# Mutating a minibinder against a DUF952 domain-containing protein

The target was a DUF952 domain-containing protein from Actinomycetes, possibly a single domain of it.

Target sequence: MLHLMPLAAWRAHSGAWIRPGSLATEGFIHCTSDEATLTAVANHFYRGHPGDFVVLVIDPEAVSAEIRYEAAAPAPPPGVASDVLFPHVYGPIENSAVVSAMYARRDLTGEFVGFEARPPLDETHHLADRAADSEME

Starting binder sequence: GMSLRDAFRGARDILRNVEDVRERKRALRRLFERFLRENGSREDLRRRYSPEDIKDVALEFDDLNLYYMIWLFIFNPNGDFFFWF

Every structure and binding outcome here was computed, and none was measured.

## Candidate 1

The binder mutations Asn65→Arg + Tyr67→Phe were evaluated for their effect on binding, and the prediction was strongly unfavorable. In the binder's fifth helix, Asn65 had rested against target Gly21, while Tyr67 had packed against and hydrogen-bonded to target His49. Phenylalanine lacks tyrosine's hydroxyl, and arginine adds bulk and charge. Either might have mattered, but no reliable complex emerged. The starting design remained the incumbent.

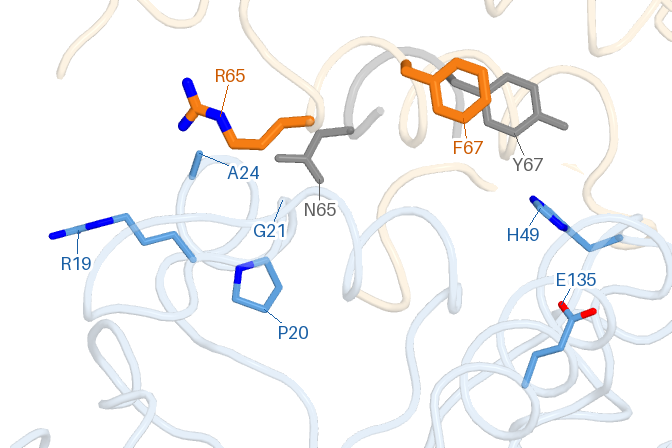
Asn65→Arg + Tyr67→Phe near target Gly21 and His49, with old side chains in gray, new ones in orange and target residues in blue. These views use one predicted model apiece and draw its polar contacts as dashes; only those that persist from model to model count as bonds in the text.

## Candidate 2

With Phe83→Gly, the binder was predicted to bind more strongly. Phe83, in its C-terminal loop, had packed against target Phe45, whereas glycine only grazed the surface. The gains appeared next door: binder Trp84 picked up packing with target Leu4 and Leu38 and a hydrogen bond to the backbone of target His30. Removing a ring and freeing the backbone probably let the tryptophan settle in better. This candidate became the incumbent.

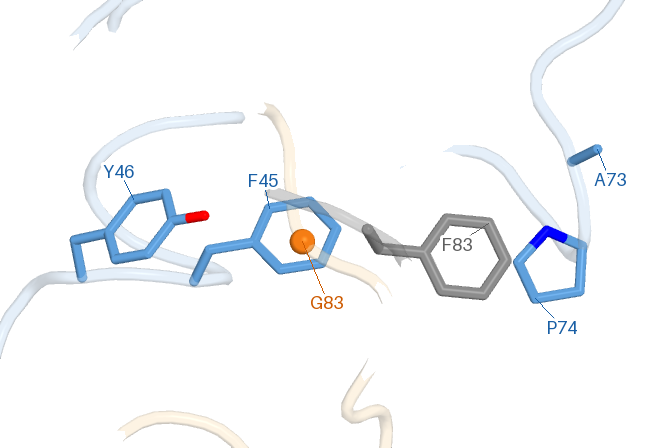
Phe83→Gly beside target Phe45 and Tyr46.

## Candidate 3

Grafting Asn78→Ser + Trp84→Arg onto the incumbent greatly loosened its predicted grip. In the binder's terminal loop, Asn78 had hydrogen-bonded to target His44, which serine scarcely reached. Trp84 had occupied a largely hydrophobic target pocket including Leu4, Leu38, Val41 and Phe86; arginine contacted only target His30 and Phe45. The binder shifted, and its Phe82 left target Thr25. A charge probably suited the pocket poorly, although the mutations were not separated.

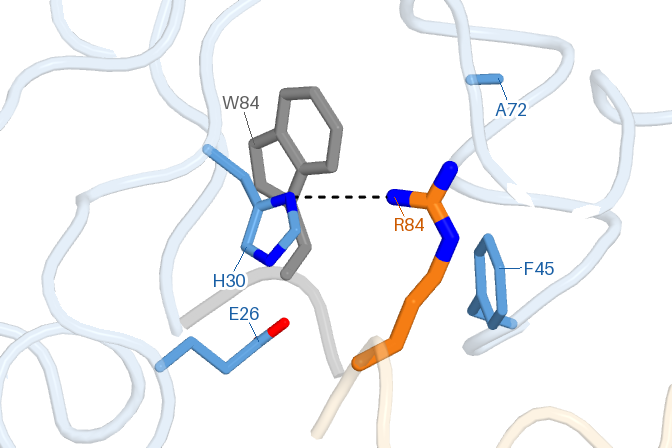
Trp84→Arg near target His30 and Phe45, with the old binder overlaid on the new pose.

## Candidate 4

Modelling Asn65→Phe + Trp84→Arg suggested far poorer binding than the incumbent's. Binder Asn65 had touched target Gly21 and binder Trp84 had filled the pocket, but this candidate could not be placed with confidence. Arginine at 84 was again a plausible culprit, since burying a charge among nonpolar groups is costly.

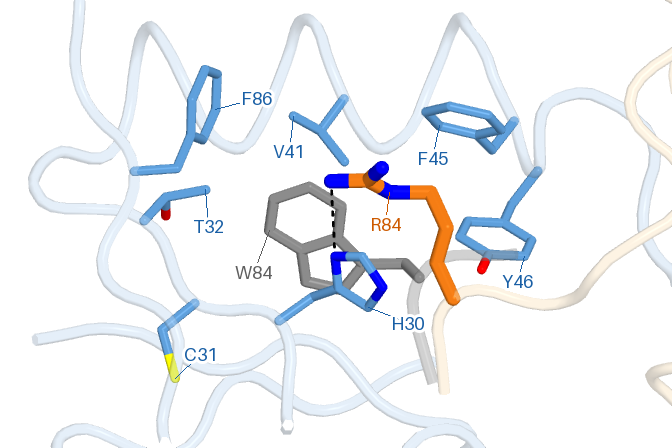
Trp84→Arg with target His30, Val41, Phe45 and Phe86.

## Candidate 5

Predicted binding by the Asn65→Phe + Asn78→Ser candidate trailed far behind the incumbent's. The asparagines had contacted target Gly21 and His44, respectively. Even with binder Trp84 intact, no dependable pose was found. Losing the Asn78 hydrogen bonds may have left the loop poorly secured, but there were no new contacts to check this against.

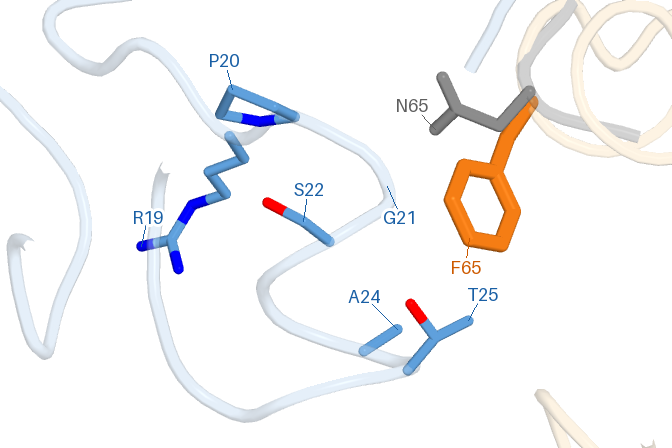
Asn65→Phe near target Gly21 and Thr25, with the candidate overlaid on the earlier pose.

## Candidate 6

Swapped into the incumbent, Val21→Met + Tyr68→Ser impaired predicted binding. In the binder's second helix, methionine kept valine's contacts with target Glu26 and Gly27 and added Ala24 and Thr25. In the fifth, serine traded Tyr68's packing against target Pro6 and His49 for a hydrogen bond to that histidine. Binder Tyr67 lost its own bond there, and binder Trp84 lost target Leu38. The missing ring may have outweighed methionine's longer reach.

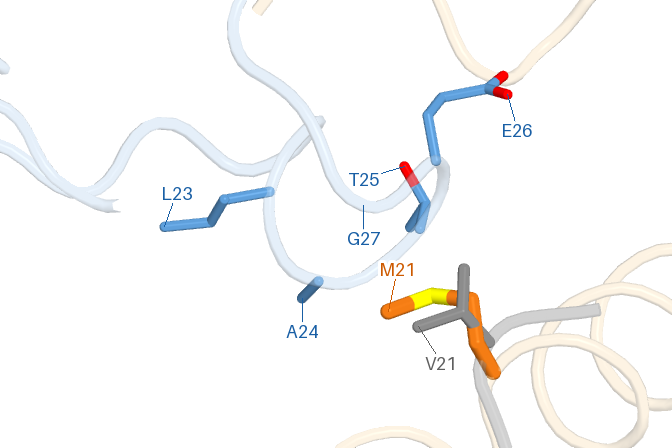
Val21→Met alongside target Ala24, Thr25, Glu26 and Gly27.

## Candidate 7

Asn65→Phe + Asn78→Ser + Trp84→Arg was assessed against the incumbent, and the computed verdict was strongly unfavorable. The original residues had engaged target Gly21, His44 and the pocket; their replacements yielded no credible complex. Each pairing of these mutations had already fared badly, and combining all three rescued nothing.

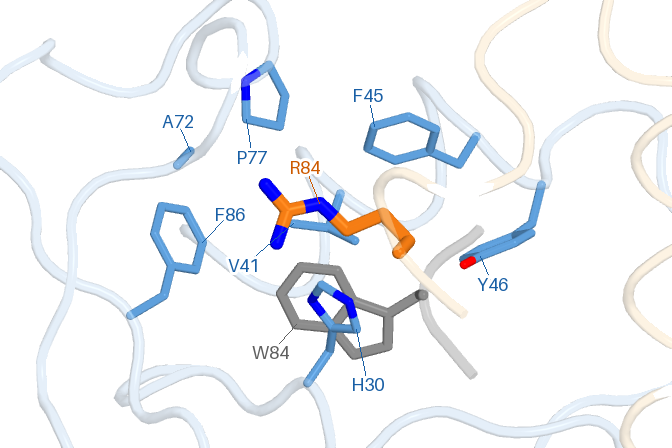
Trp84→Arg with target His30, Val41, Phe45 and Tyr46.

## Candidate 8

Carrying Leu59→Phe + Phe85→Asn, the binder was expected to bind much less strongly. Leu59, in its fourth helix, had no steady target partner, whereas its last residue, Phe85, had lain against target Met5, Pro6, Pro20 and Tyr46. A small polar amide would cover that nonpolar patch poorly. This seemed the likelier cause, although the new pose was too uncertain to tell.

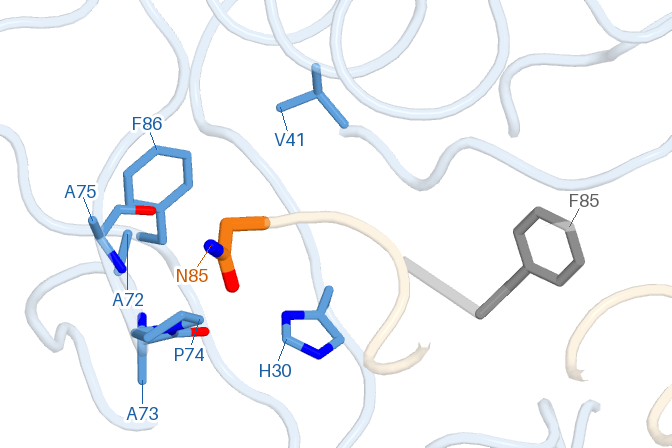
Phe85→Asn with target His30, Val41 and Phe86, the candidate superposed on the earlier pose.

## Candidate 9

Introducing Leu64→Tyr + Leu72→Lys into the incumbent's fifth helix weakened its modelled hold. Tyrosine kept target Ala8 but exchanged Ala9 for Ala12; lysine kept target Tyr46 but lost Phe45. Binder Asn65 gained a hydrogen bond to target Gly21, but binder Lys25 lost its salt bridge to target Glu26, and binder Trp84 its bond to target His30. Leucines probably fitted these nonpolar surfaces better, and replacing them appeared to disturb distant contacts too.

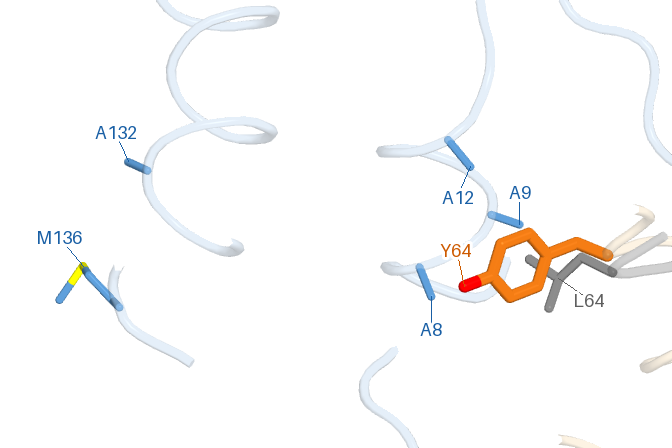
Leu64→Tyr beside target Ala8, Ala9 and Ala12.

## Candidate 10

The calculation for Asp63→Leu pointed to far poorer binding. Asp63, in the loop before the binder's fifth helix, had made no steady target contact, yet replacing it alone left no trustworthy pose. The contacts did not explain this. Aspartate often caps the start of a helix, so a role in the binder's own structure was one possibility.

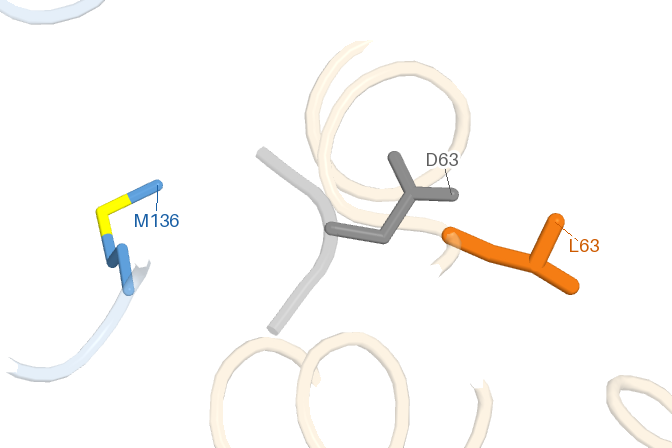
Asp63→Leu with target Met136.

## Candidate 11

Computed binding by the Asp63→Phe + Trp84→His candidate fell far short of the incumbent's, and its placement was unresolved. Histidine is smaller and more polar than the tryptophan that had filled the target pocket. However, losing the non-contacting binder Asp63 had already been damaging in candidate 10, so histidine could not be singled out.

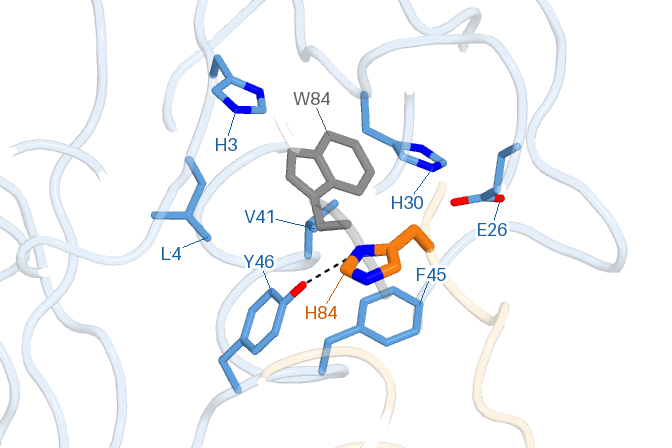
Trp84→His with target Leu4, His30, Val41 and Tyr46.

## Candidate 12

Placed in the incumbent, Trp84→Phe made little difference to predicted binding. Phenylalanine still packed against target Leu4, His30, Cys31, Thr32, Leu38 and Val41, and its backbone still bonded to target Tyr46. It gave up the hydrogen bond to target His30 and packing with target Phe45, Tyr46 and Phe86. A hydrophobic ring in the pocket therefore seemed sufficient. The incumbent kept its tryptophan.

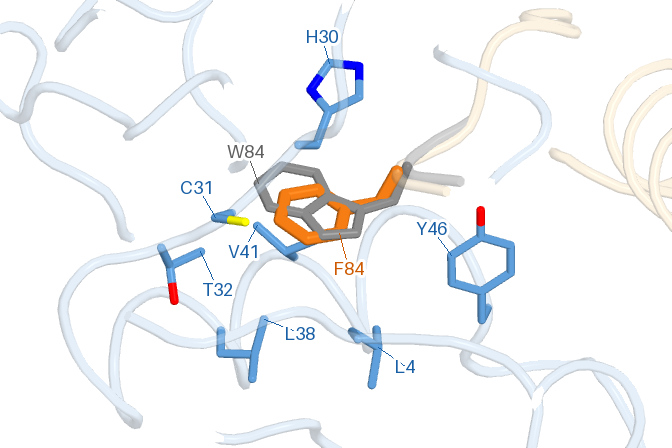
Trp84→Phe among target Leu4, His30, Leu38 and Val41.

## Candidate 13

When Leu64→Thr + Phe85→Arg was evaluated, the predicted effect on binding was strongly unfavorable. Binder Leu64 had covered target Ala8 and Ala9, and binder Phe85 the patch around target Pro6. No convincing arrangement remained. Both mutations put polar groups where nonpolar ones had packed, so either could have contributed.

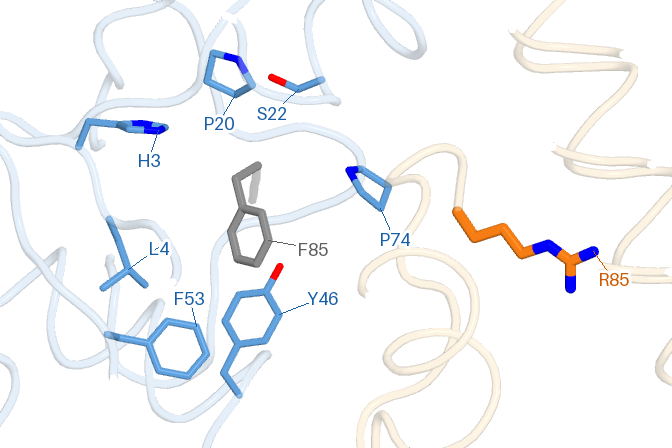
Phe85→Arg near target Pro20, Ser22 and Tyr46, with the candidate overlaid on the earlier pose.

## Candidate 14

With Asn65→Phe + Asn76→Ser + Asn78→Ser, the binder was predicted to bind more strongly. Its Phe65 kept target Gly21 and reached Thr25. In its terminal loop, where Asn76 had only brushed the surface, Ser76 hydrogen-bonded to the backbone of target Phe45. Binder Ser78 replaced Asn78's bonds to target His44 with a backbone-to-backbone one and packed against target His44 and Phe45.

Only Asn76→Ser distinguished this design from candidate 5, so it made the difference in this background, perhaps by letting the loop lie closer. Whether it would help alone was untested. All three mutations joined Gly83 in the new incumbent.

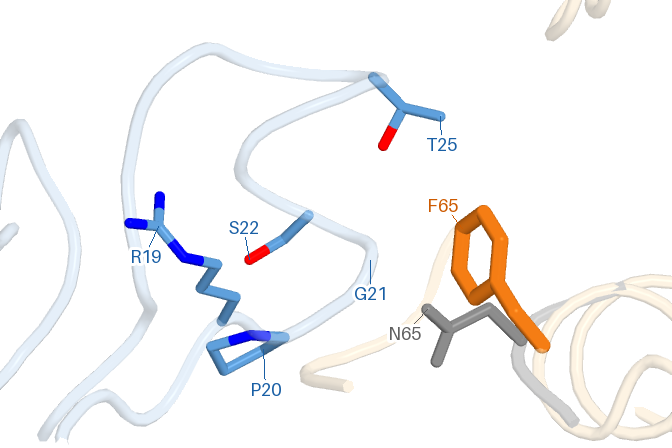
Asn65→Phe beside target Gly21, Ser22 and Thr25.

## Candidate 15

Grafting Val21→Glu + Phe65→Thr + Tyr67→Asn onto the incumbent sharply loosened its predicted grip. Binder Val21 had touched target Thr25 and Glu26, while the two rings had covered target Gly21, Thr25 and His49. Glutamate might have repelled target Glu26, and the smaller side chains offered less packing surface, but without a reliable pose neither idea could be confirmed.

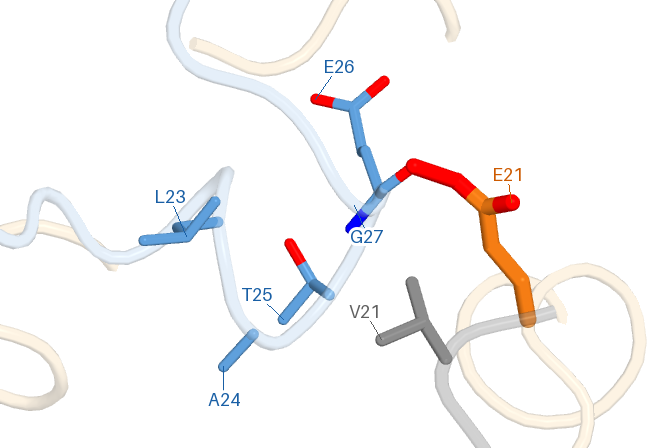
Val21→Glu near target Thr25, Glu26 and Gly27.

## Candidate 16

Modelling Phe65→Gln + Trp84→Phe + Phe85→Tyr suggested essentially unchanged binding. Glutamine lost target Thr25 but hydrogen-bonded to the backbone of target Gly21. Phenylalanine again occupied tryptophan's pocket. Binder Tyr85 preserved the packing with target Met5, Pro6, Ala9 and Pro20 and added a backbone-to-backbone bond with target Ser22. Keeping both terminal residues aromatic apparently preserved the fit, and the incumbent stayed.

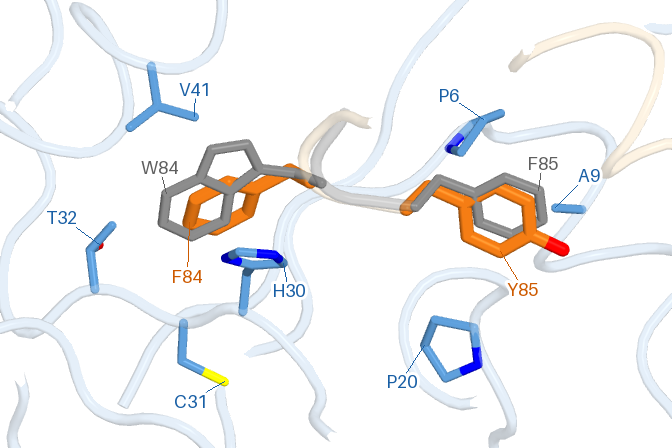
Trp84→Phe + Phe85→Tyr with target Pro6, Pro20, His30 and Val41.

## Candidate 17

Expected binding by the Val21→Lys + Leu64→Trp + Pro77→Tyr candidate lagged far behind the incumbent's. Valine had contacted target Thr25 and Glu26, leucine target Ala8 and Ala9, and the loop proline target Arg47. The new complex was too uncertain to interpret. Tryptophan may have crowded the target helix, or losing proline may have relaxed the binder's loop.

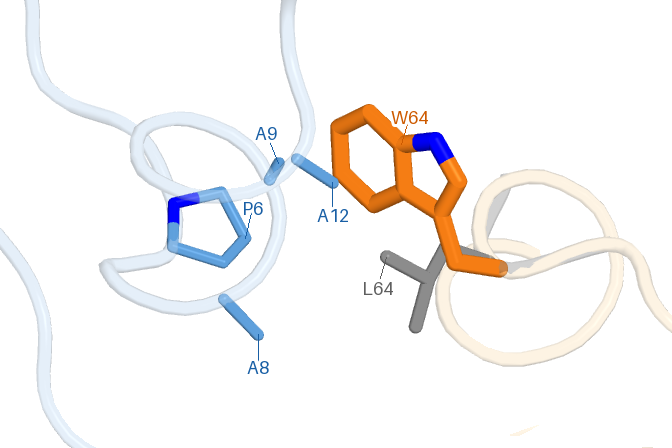
Leu64→Trp near target Ala8, Ala9 and Ala12, with the candidate superposed on the earlier pose.

## Candidate 18

Swapped into the incumbent, Leu59→Glu + Phe81→Ala boosted predicted binding. Neither position, in the binder's fourth helix and terminal loop respectively, had a steady target contact before or after, so the contacts offered no explanation. Removing hydrophobic side chains unused by the interface may have discouraged competing binder conformations. Both mutations were carried forward.

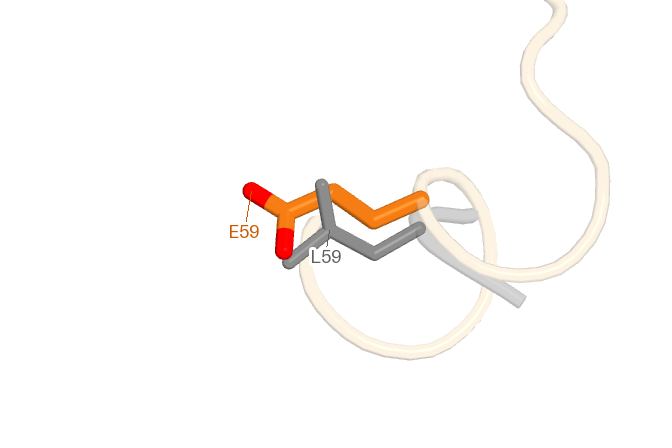
Leu59→Glu, with no target residue close enough to draw.

## Candidate 19

Phe82→Gln + Gly83→Pro was evaluated in the new incumbent, and the prediction was unfavorable. Glutamine replaced packing against target Thr25 with a hydrogen bond and touched target Glu26; proline, like glycine, made little contact. Binder Leu28 and Tyr68 gained packing, but binder Trp84 and Phe85 lost hydrogen bonds to target His30 and Tyr46, respectively. Proline may have constrained the terminal loop awkwardly, though it was not tried alone. The pair was dropped.

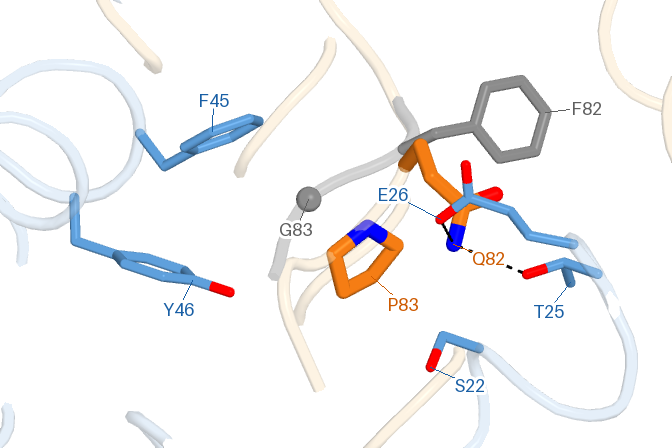
Phe82→Gln + Gly83→Pro near target Ser22, Thr25, Glu26 and Tyr46.

## What the target wants from a binder

The best design was candidate 18, predicted to bind far better than the start. It carried Leu59→Glu + Asn65→Phe + Asn76→Ser + Asn78→Ser + Phe81→Ala + Phe83→Gly.

Final binder sequence: GMSLRDAFRGARDILRNVEDVRERKRALRRLFERFLRENGSREDLRRRYSPEDIKDVAEEFDDLFLYYMIWLFIFSPSGDAFGWF

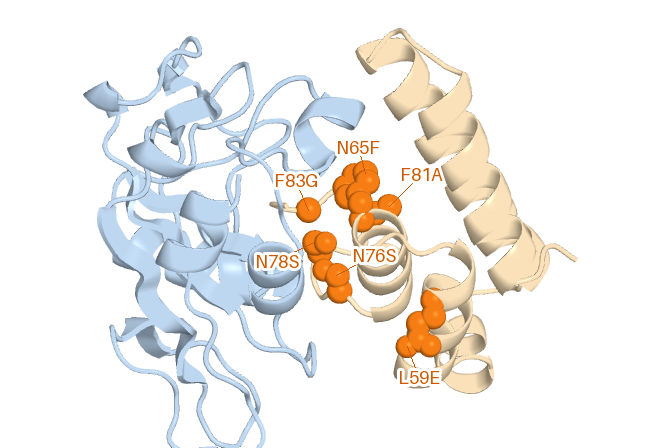
The whole final complex, with the target in pale blue, the binder in pale orange and side chains that differ from the start as orange spheres.

The predictions favored two aromatic residues at the binder's end: tryptophan or phenylalanine at 84 for the pocket around target Leu4, His30 and Val41, and phenylalanine or tyrosine at 85 for target Met5, Pro6 and Pro20. Glycine at binder position 83 seemed to help seat its neighbor. Serines at binder positions 76 and 78, introduced together with Phe65, tied the loop to the backbone of target Phe45 and His44.

On the binder's helices, the favored design kept leucines at 64 and 72 against nonpolar surfaces, and aromatic Tyr67, Tyr68 and Trp71 around target His49. Binder Val21, Arg24 and Lys25 met target Ala24 to Glu26 through packing, a hydrogen bond and a salt bridge. Binder position 65 accepted asparagine, phenylalanine or glutamine, depending on the accompanying mutations.

The predictions argued against hydrophobic replacements for binder Asp63, despite its lack of steady contacts, while favoring the joint removal of hydrophobic bulk at 59 and 81. They also disfavored designs with charged or strongly polar residues at 84 or 85, proline at 83, lysine at 72, or small polar residues at 67 or 68. Those warnings all came from combined mutations, which left each residue's share of the blame uncertain.